# Editing a nanobody against F420-non-reducing hydrogenase subunit D

The starting design was a 116-residue nanobody modelled against a largely helical surface of the F420-non-reducing hydrogenase iron-sulfur subunit D from unclassified Methanomassiliicoccales.

Target sequence, possibly a single domain: MIVCYCCSRSGMPAALSALEGGGLDDVVLREVPCAGAVEQWDVLRSFRQGAEGVLIVGCLLENCAHHYGSEVAARRSVVLERTVMEVGLAQGRVAMVHLAEHQASRFRKAVEDMRASIREGGQA

Starting nanobody: QVQLVESGGGLVQPGGRLRLSCAASGFTSSNYIMQWYRQSPGTERELVAAILVSIGPKDYGDSVKGRFTISRDNAKTTVYLEMNSLKPEDTATYYCSAFRGLRNYWGRGTQVTVSS

Predicted structure:
């Protein structure tokens, strides 16, 4: 199960378009006003509830309506990955992707990369 | 085996104070989340408080902010919930819960009753 926190402007449209293509039954979408609104406790709760990986899906840095939202989320993603490791999870269980609203293929790529990280980090 | 043992529950008057303890054993390190949940009859379990045991960050449910404090001992094997300004609506079974490595662990619970 991969939980995707998708911003309303870019992440949700791209993710919904990707879901129409099928093959993403392991994906759960959670809409957020911006990627910067995702906090460490939201991510940790997702893992407690059955997530094996968490994607944070924000807008392109130069196209963000809140110029700080995607940059804040990117820095927070590094801190979140350290925190996730502090609860015994492997590296790569939290990741950030930046995309435009029409980039469904980029969303699919991010999911595939997360699937690979889950497979590789599941048993070390 | 991981074991979580709650203690410190009881009967207290409104406005009173209690301290709950959760003793964790069977973990090889302090790399886990410890949480307090509570449940009243006919309701779903409610998050009360959480702590990243190794590094210390804390989170609280809205209904207990400013009244309850989560903490840990120096050895990081016991987590506490200090409950102040207790109200009748705080009456519930309180569970400690741990999360590590995609696994959830639960204690058996301790009863807290706030009544005149």
């Amino acid at each position: 199960m991969i939980v995707c926190y998708c911003c309303s402007r870019s992440g949700m449209p791209a993710a919904l378009s990707a879901l129409e293509g099928g093959g993403l039954d392991d994906v759960v979408l959670r809409e957020v006003p911006c990627a910067g609104a995702v906090e460490q406790w939201d991510v940790l709760r997702s893992f407690r509830q059955g997530a094996e990986g968490v994607l944070i899906v924000g807008c392109l840095l130069e196209n963000c309506a809140h110029h700080y939202g995607s940059e804040v989320a990117a820095r927070r993603s590094v801190v979140l990955e350290r925190t996730v490791m502090e609860v015994g999870l492997a590296q790569g269980r939290v990741a950030m992707v930046h995309l435009a609203e029409h980039q469904a293929s980029r969303f699919r790529k991010a999911v595939e990369d997360m699937r690979a990280s889950i497979r590789e980090g599941g048993q070390a | 085996q991981v074991q979580l043992v709650e203690s410190g529950g009881g009967l207290v008057q409104p406005g009173g104070r209690l301290r709950l303890s959760c003793a964790a054993s069977g973990f090889t390190s302090s790399n886990y989340i410890m949480q307090w949940y509570r449940q009243s009859p006919g309701t779903e379990r409610e998050l009360v408080a959480a702590i990243l045991v190794s590094i210390g960050p804390k989170d609280y449910g809205d209904s207990v902010k400013g009244r309850f404090t989560i903490s840990r001992d120096n050895a990081k094997t016991t987590v506490y919930l200090e409950m102040n300004s207790l109200k009748p609506e705080d009456t519930a079974t309180y569970y400690c819960s741990a999360f590590r490595g995609l696994r959830n662990y639960w204690g058996r619970g301790t009863q807290v009753t706030v009544s005149s």

Numbering is sequential along each chain and follows no antibody scheme. Nothing was measured: the structures were predicted, and every binding outcome was inferred from them.

The binder's I33, A50, L52 and D59 gathered around target W41, while its N31, S54 and I55 met target E86. Binder Q35, S97 and N104 hydrogen-bonded to target R48. In CDR3, F99 and L102 lay against target F47, and G101 made a backbone hydrogen bond with target V87. Each variant was built on the best design so far, the incumbent, and compared with it.

## 1. Y32F and L102I

Y32F with L102I made the modelled interaction much weaker. In CDR1, Y32 had grazed target E86 and V87, while L102 had rested on target F47 and L89. The edits only removed a hydroxyl and moved a branch, yet no reliable pose emerged. The old contacts did not explain so large a loss.

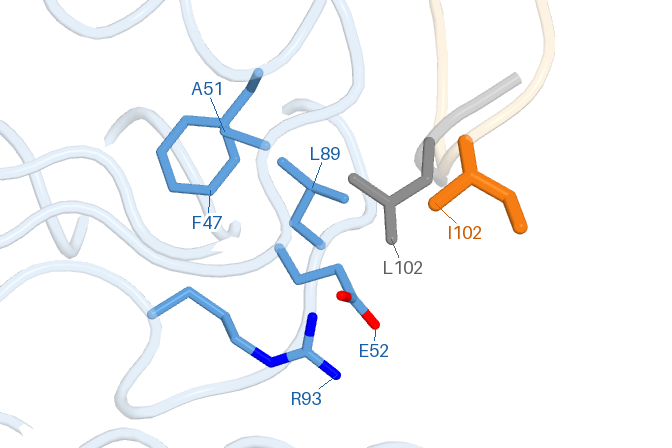
L102I near target F47 and L89, with the old side chain in gray, the new one in orange and target residues in blue. Throughout, dashed lines are the polar contacts of just the one model drawn; only those that persist from model to model count as bonds in the text.

## 2. I55Y, K58V and D59L

The CDR2 edits I55Y, K58V and D59L weakened the modelled interaction. I55 had leaned on target E86, and D59 on target W41, which K58 only brushed. Adding a ring and removing two charges left the binder's placement uncertain, so a more hydrophobic loop seemed no automatic advantage beside tryptophan.

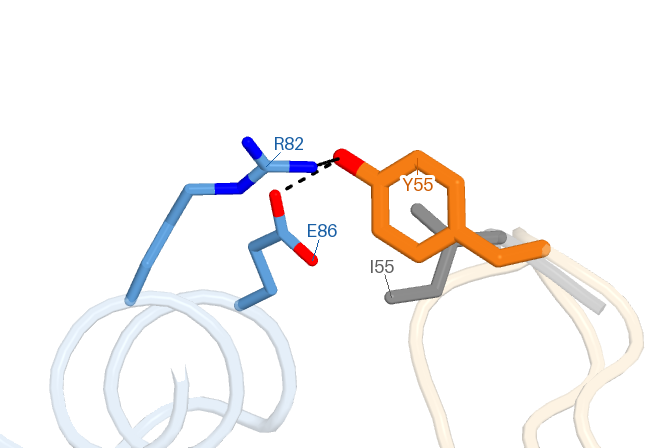
I55Y beside target R82 and E86.

## 3. N31F and R100K

With N31F and R100K, the modelled interaction became far weaker. The polar amide of N31 had sat against target E86, and R100 had skimmed target V87 and G88. Without a dependable pose, the effects of the new ring and the changed basic group could not be separated.

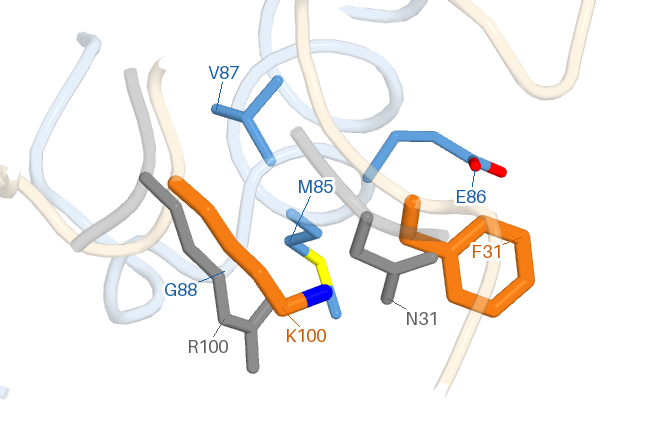
N31F and R100K with target E86, V87 and G88.

## 4. K58W and D59W

K58W and D59W sharply weakened the modelled interaction. Both original residues had bordered target W41, D59 more closely. No convincing complex formed with the adjacent tryptophans, perhaps because of their bulk or the loss of the loop's charges.

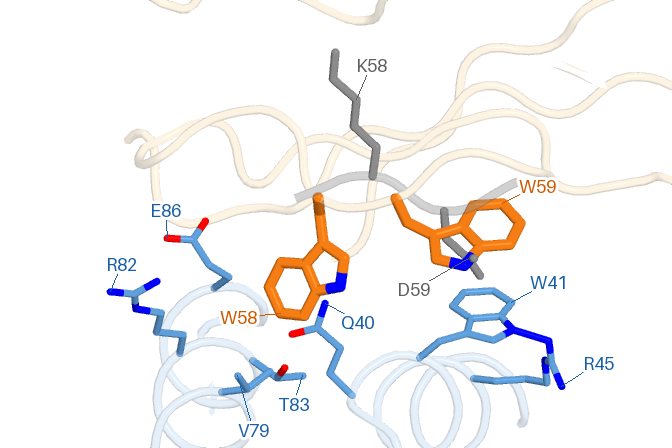
K58W and D59W with target Q40, W41 and R45.

## 5. A50R, S54T and D59N

A much weaker modelled interaction followed A50R, S54T and D59N. A50 and D59 had flanked target W41, and S54 had hydrogen-bonded to target E86. The variant could not be placed reliably. A long, charged arginine may not have fitted where alanine sat, although the milder edits could also have contributed.

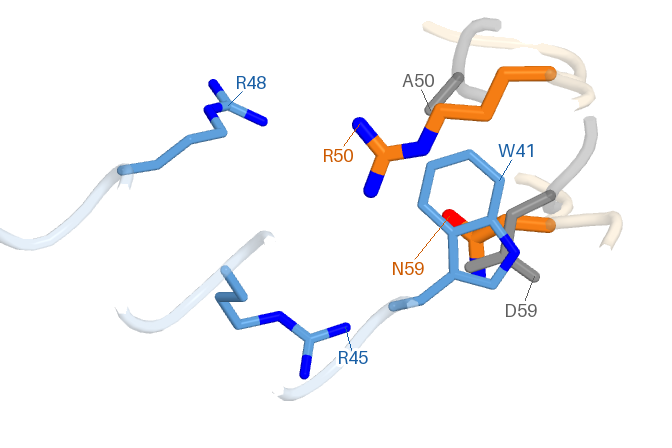
A50R and D59N near target W41, R45 and R48.

## 6. N31F and K58Y

Pairing N31F with K58Y left the modelled interaction far weaker. Rings replaced an amide against target E86 and a lysine at the edge of target W41, and no trustworthy pose resulted. N31F had now featured in two large losses, though never alone.

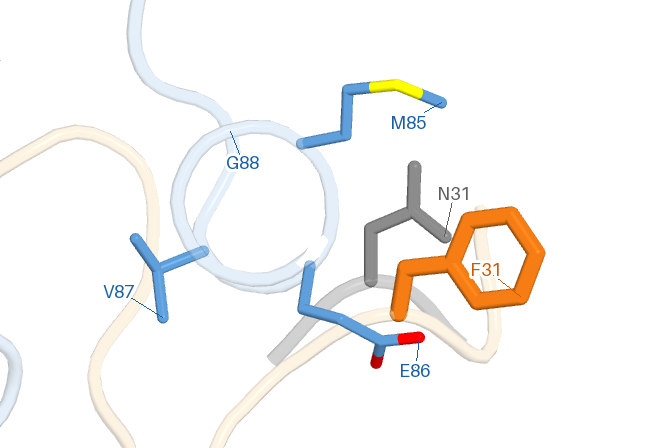
N31F beside target M85, E86 and V87.

## 7. A50Y and L52F

The modelled interaction weakened greatly with A50Y and L52F. These CDR2 positions had both contacted target W41, with L52 also reaching target L44 and T83. The pose became uncertain, plausibly because two rings crowded a surface that smaller aliphatic side chains already covered.

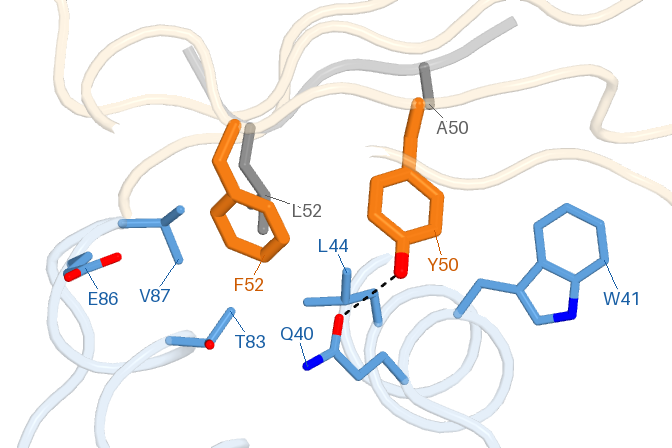
L52F and A50Y around target W41, L44 and T83.

## 8. I33V and L102R

I33V and L102R left the modelled interaction about the same. The shorter V33 kept target W41 but lost target L44 and V87. R102 kept target L89, perhaps through its aliphatic stem, but lost target F47, and binder I55 came away from target E86. The contacts did not explain why these losses cost so little. The starting design remained the incumbent.

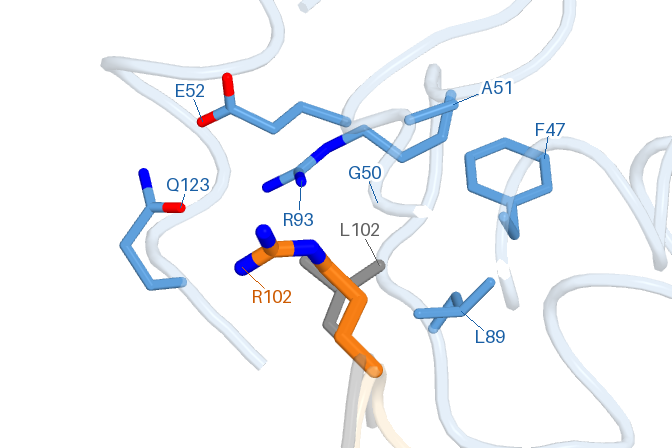
L102R with target F47, L89 and Q123.

## 9. Y32I, R100Y and N104D

Together, Y32I, R100Y and N104D made the modelled interaction much weaker. Y32 and R100 had touched the target only lightly, whereas N104 had hydrogen-bonded to both the backbone and side chain of target R48. Aspartate might attract arginine, but it lacks asparagine's hydrogen-bond donor. That loss may have mattered, though no reliable pose was available to show it.

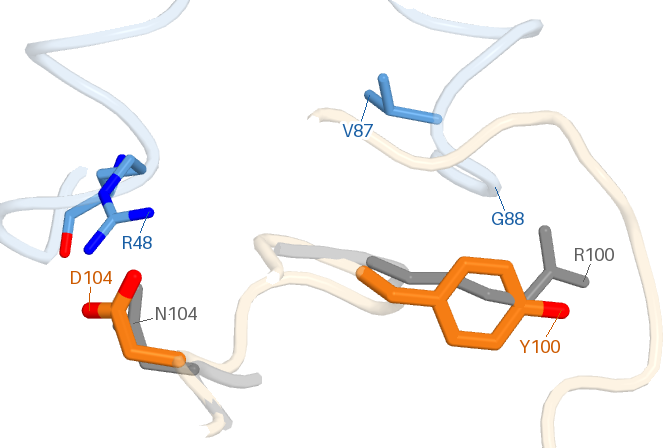
N104D and R100Y laid onto the earlier design's pose, near target R48, V87 and G88.

## 10. S54F, G101R and N104D

S54F, G101R and N104D produced a far weaker modelled interaction. The original residues had hydrogen-bonded to target E86, V87 and R48, respectively, and the variant found no clear placement. Besides the lost side-chain donors, replacing glycine may have disturbed the CDR3 backbone where it paired with the target's.

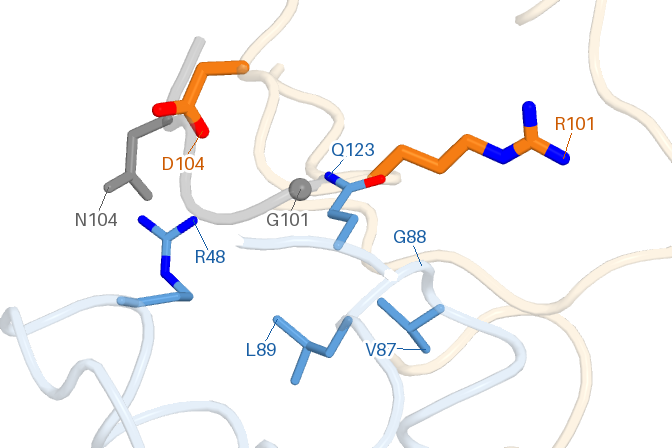
G101R and N104D with target R48, V87 and L89.

## 11. N31D, S97A and L102A

After N31D, S97A and L102A, the modelled interaction was much weaker. The edits put an acid beside target E86, removed a hydroxyl that had bonded to target R48, and trimmed the side chain covering target F47 and L89. Any of these might account for the unresolved pose.

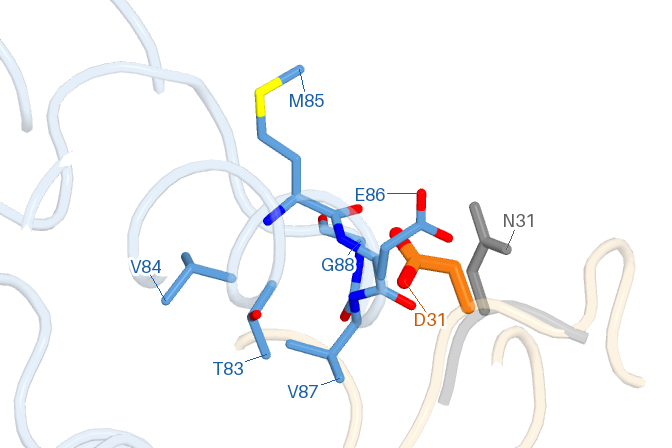
N31D superimposed on the earlier design's pose, beside target E86 and V87.

## 12. P57L and D59V

P57L with D59V greatly weakened the modelled interaction. P57 had lain at the fringe of target Q40 and W41, and D59 against that tryptophan. No dependable pose remained. Every variant replacing D59 had lost ground, suggesting that it supported CDR2, although other edits always accompanied it.

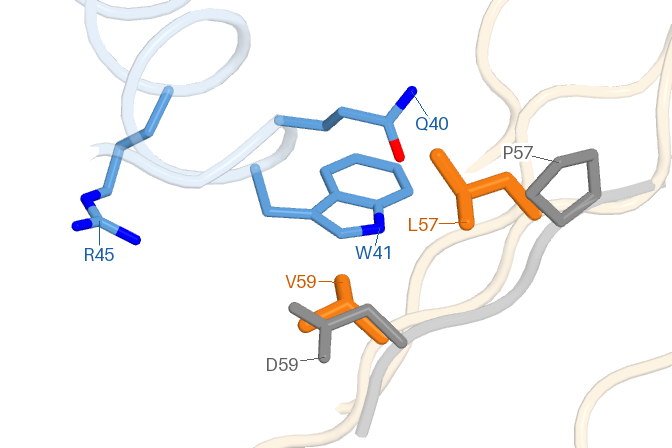
D59V and P57L near target Q40, W41 and R45.

## 13. S30N and I55S

S30N with I55S strengthened the modelled interaction. In CDR1, S30 had made no steady contact, whereas N30 brushed target E86. In CDR2, S55 hydrogen-bonded to the same glutamate, against which isoleucine had merely rested. A polar partner probably suited the carboxylate better, though neither edit was tested alone. Both passed into the new incumbent.

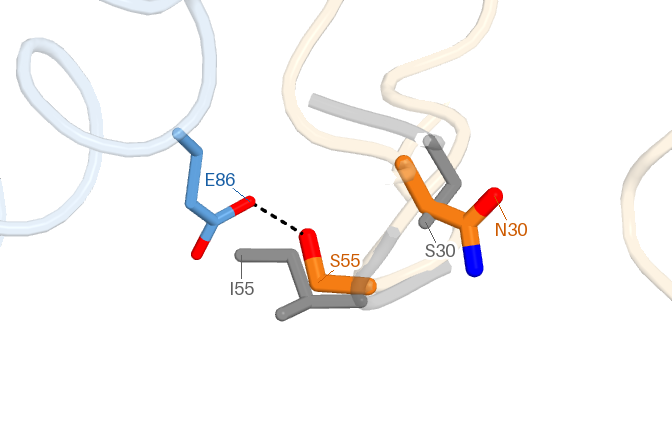
I55S and S30N beside target E86.

## 14. I33R and A50Y

The modelled interaction became far weaker with I33R and A50Y. In the incumbent, I33 lay among target W41, L44, R48 and V87, and A50 adjoined the tryptophan. Arginine would have brought charge into a mostly hydrophobic patch near another arginine, and tyrosine would have added bulk. Either could explain the lack of a credible pose.

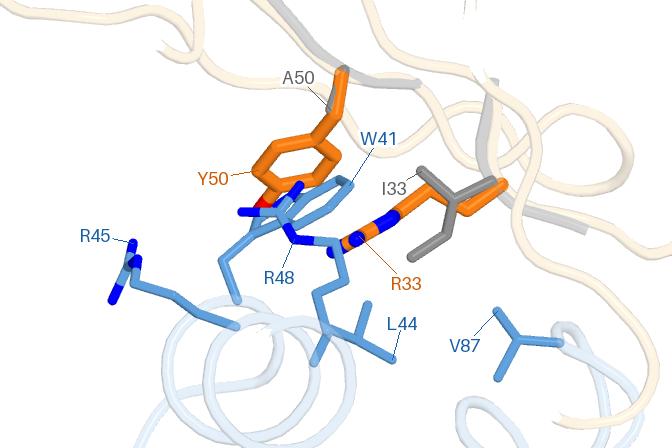
I33R and A50Y laid onto the earlier design's pose, with target W41, L44 and R48.

## 15. I33L, S55R and P57G

I33L, S55R and P57G gave a stronger modelled interaction. Where serine had hydrogen-bonded to target E86, R55 lay along that glutamate, formed a salt bridge with it and hydrogen-bonded to target T83, despite approaching the like charge of target R82. L33 touched the hydrophobic patch more lightly than isoleucine had, and G57 only grazed target W41.

Elsewhere, binder L52 exchanged target L44 for T83, binder A50 left target W41, and binder S54 lost its bond to target E86. The arginine's new interactions plausibly outweighed these losses, but its contribution was not isolated. All three edits were carried forward.

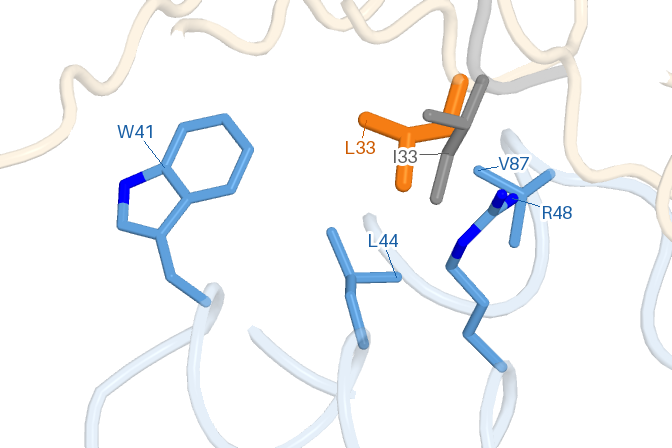
I33L among target W41, L44, R48 and V87.

## 16. L33F and L52H

L33F and L52H weakened the modelled interaction severely. L33 had lightly met target W41, L44 and V87, while L52 had covered target W41 and T83. The binder could no longer be placed with confidence, suggesting that rigid rings, one of them polar, fitted this patch poorly.

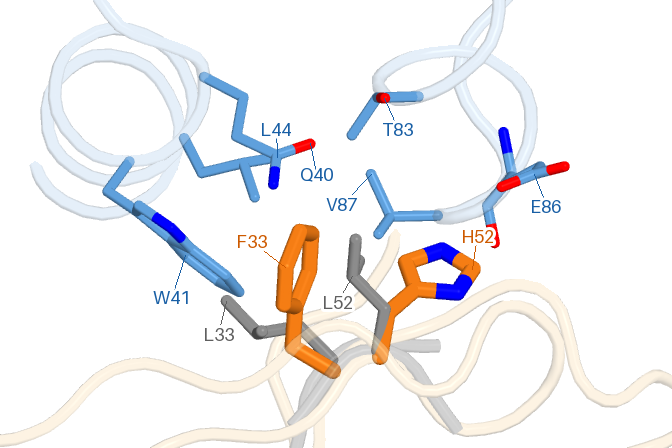
L52H and L33F superimposed on the earlier design's pose, near target W41, L44 and T83.

## 17. G57P and F99Y

With G57P and F99Y, the modelled interaction grew stronger. The restored proline settled against target W41 and may have stiffened CDR2. Binder A50 regained that tryptophan, and R55 now also lay against target R82. Y99 kept phenylalanine's contacts with target F47, R48 and V87, with no evident role for its hydroxyl. This variant became the incumbent.

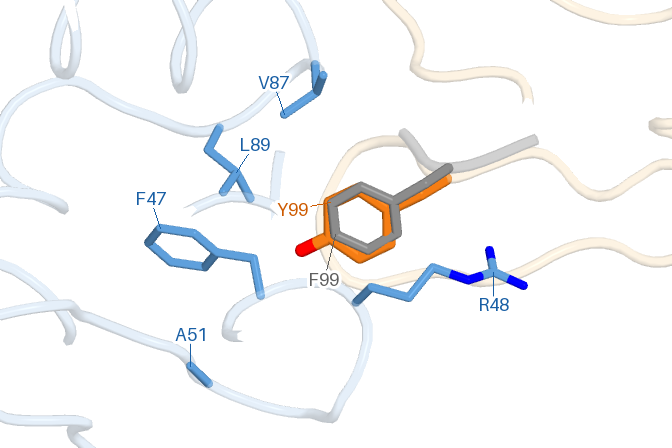
F99Y with target F47, R48 and V87.

## 18. N31Y and Y99F

N31Y and Y99F made little difference to the modelled interaction. Y31 rested on target E86 as asparagine had, so a ring could fit there, and F99 retained target F47, R48 and V87. Binder S54 recovered its bond to target E86, while A50 lost target W41, changes that may have offset each other. The incumbent was kept.

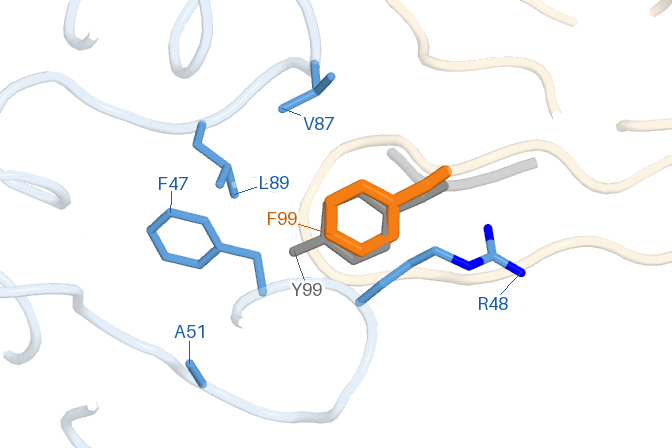
Y99F beside target F47, R48 and V87.

## 19. Y32F, L52E and P57W

Y32F, L52E and P57W left the modelled interaction much weaker. The incumbent's Y32 shared a backbone hydrogen bond with target E86, its L52 covered target W41, L44 and T83, and its P57 adjoined the tryptophan. Phenylalanine could in principle keep that bond, but an acid in the hydrophobic patch and a bulky replacement for proline were both plausible liabilities. No reliable pose was available to distinguish the three.

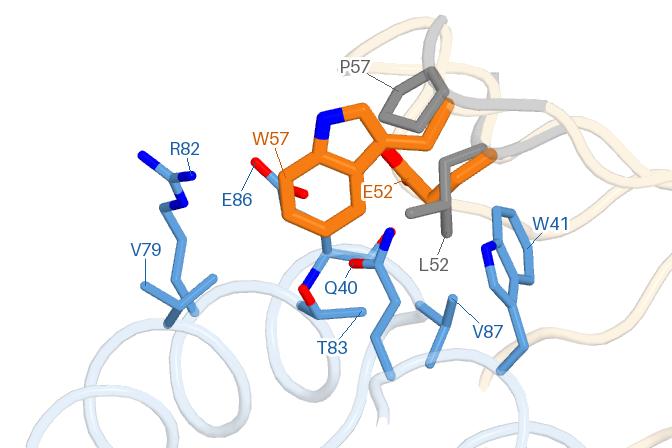
L52E and P57W laid onto the earlier design's pose, near target Q40, W41 and T83.

## The final design and what the target favored

Variant 17 was the best overall, with a far stronger modelled interaction than the starting design. Its net edits were S30N, I33L, I55R and F99Y, and its interface was predicted with confidence.

Final sequence: QVQLVESGGGLVQPGGRLRLSCAASGFTSNNYLMQWYRQSPGTERELVAAILVSRGPKDYGDSVKGRFTISRDNAKTTVYLEMNSLKPEDTATYYCSAYRGLRNYWGRGTQVTVSS

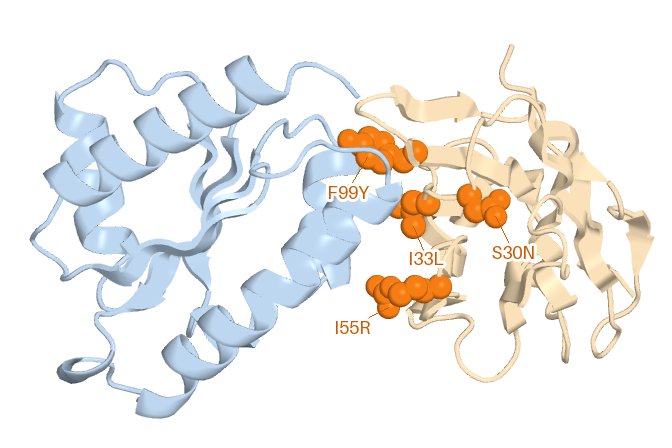
The whole final complex, with the target in pale blue, the binder in pale orange and side chains that differ from the start as orange spheres.

Around target W41 and L44, the predictions favored compact nonpolar side chains on the binder: alanine at 50, leucine at 52, proline at 57 and an aliphatic residue at 33, with D59 retained alongside. At target E86 they favored a hydrogen-bond donor at binder position 55, especially an arginine able to form a salt bridge and reach target T83. Target R48 was held by the polar groups of binder Q35, Y37, S97 and N104. Phenylalanine or tyrosine at binder position 99 covered target F47 and V87, L102 met target L89, and binder Y32 and G101 supplied backbone hydrogen bonds.

The predictions disfavored variants with rings or charges at binder positions 33, 50 and 52, hydrophobic replacements at 58 and 59, an acid at 104, or a substitute for Y32. Because edits always came in groups, these preferences applied more firmly to the combinations than to any single residue.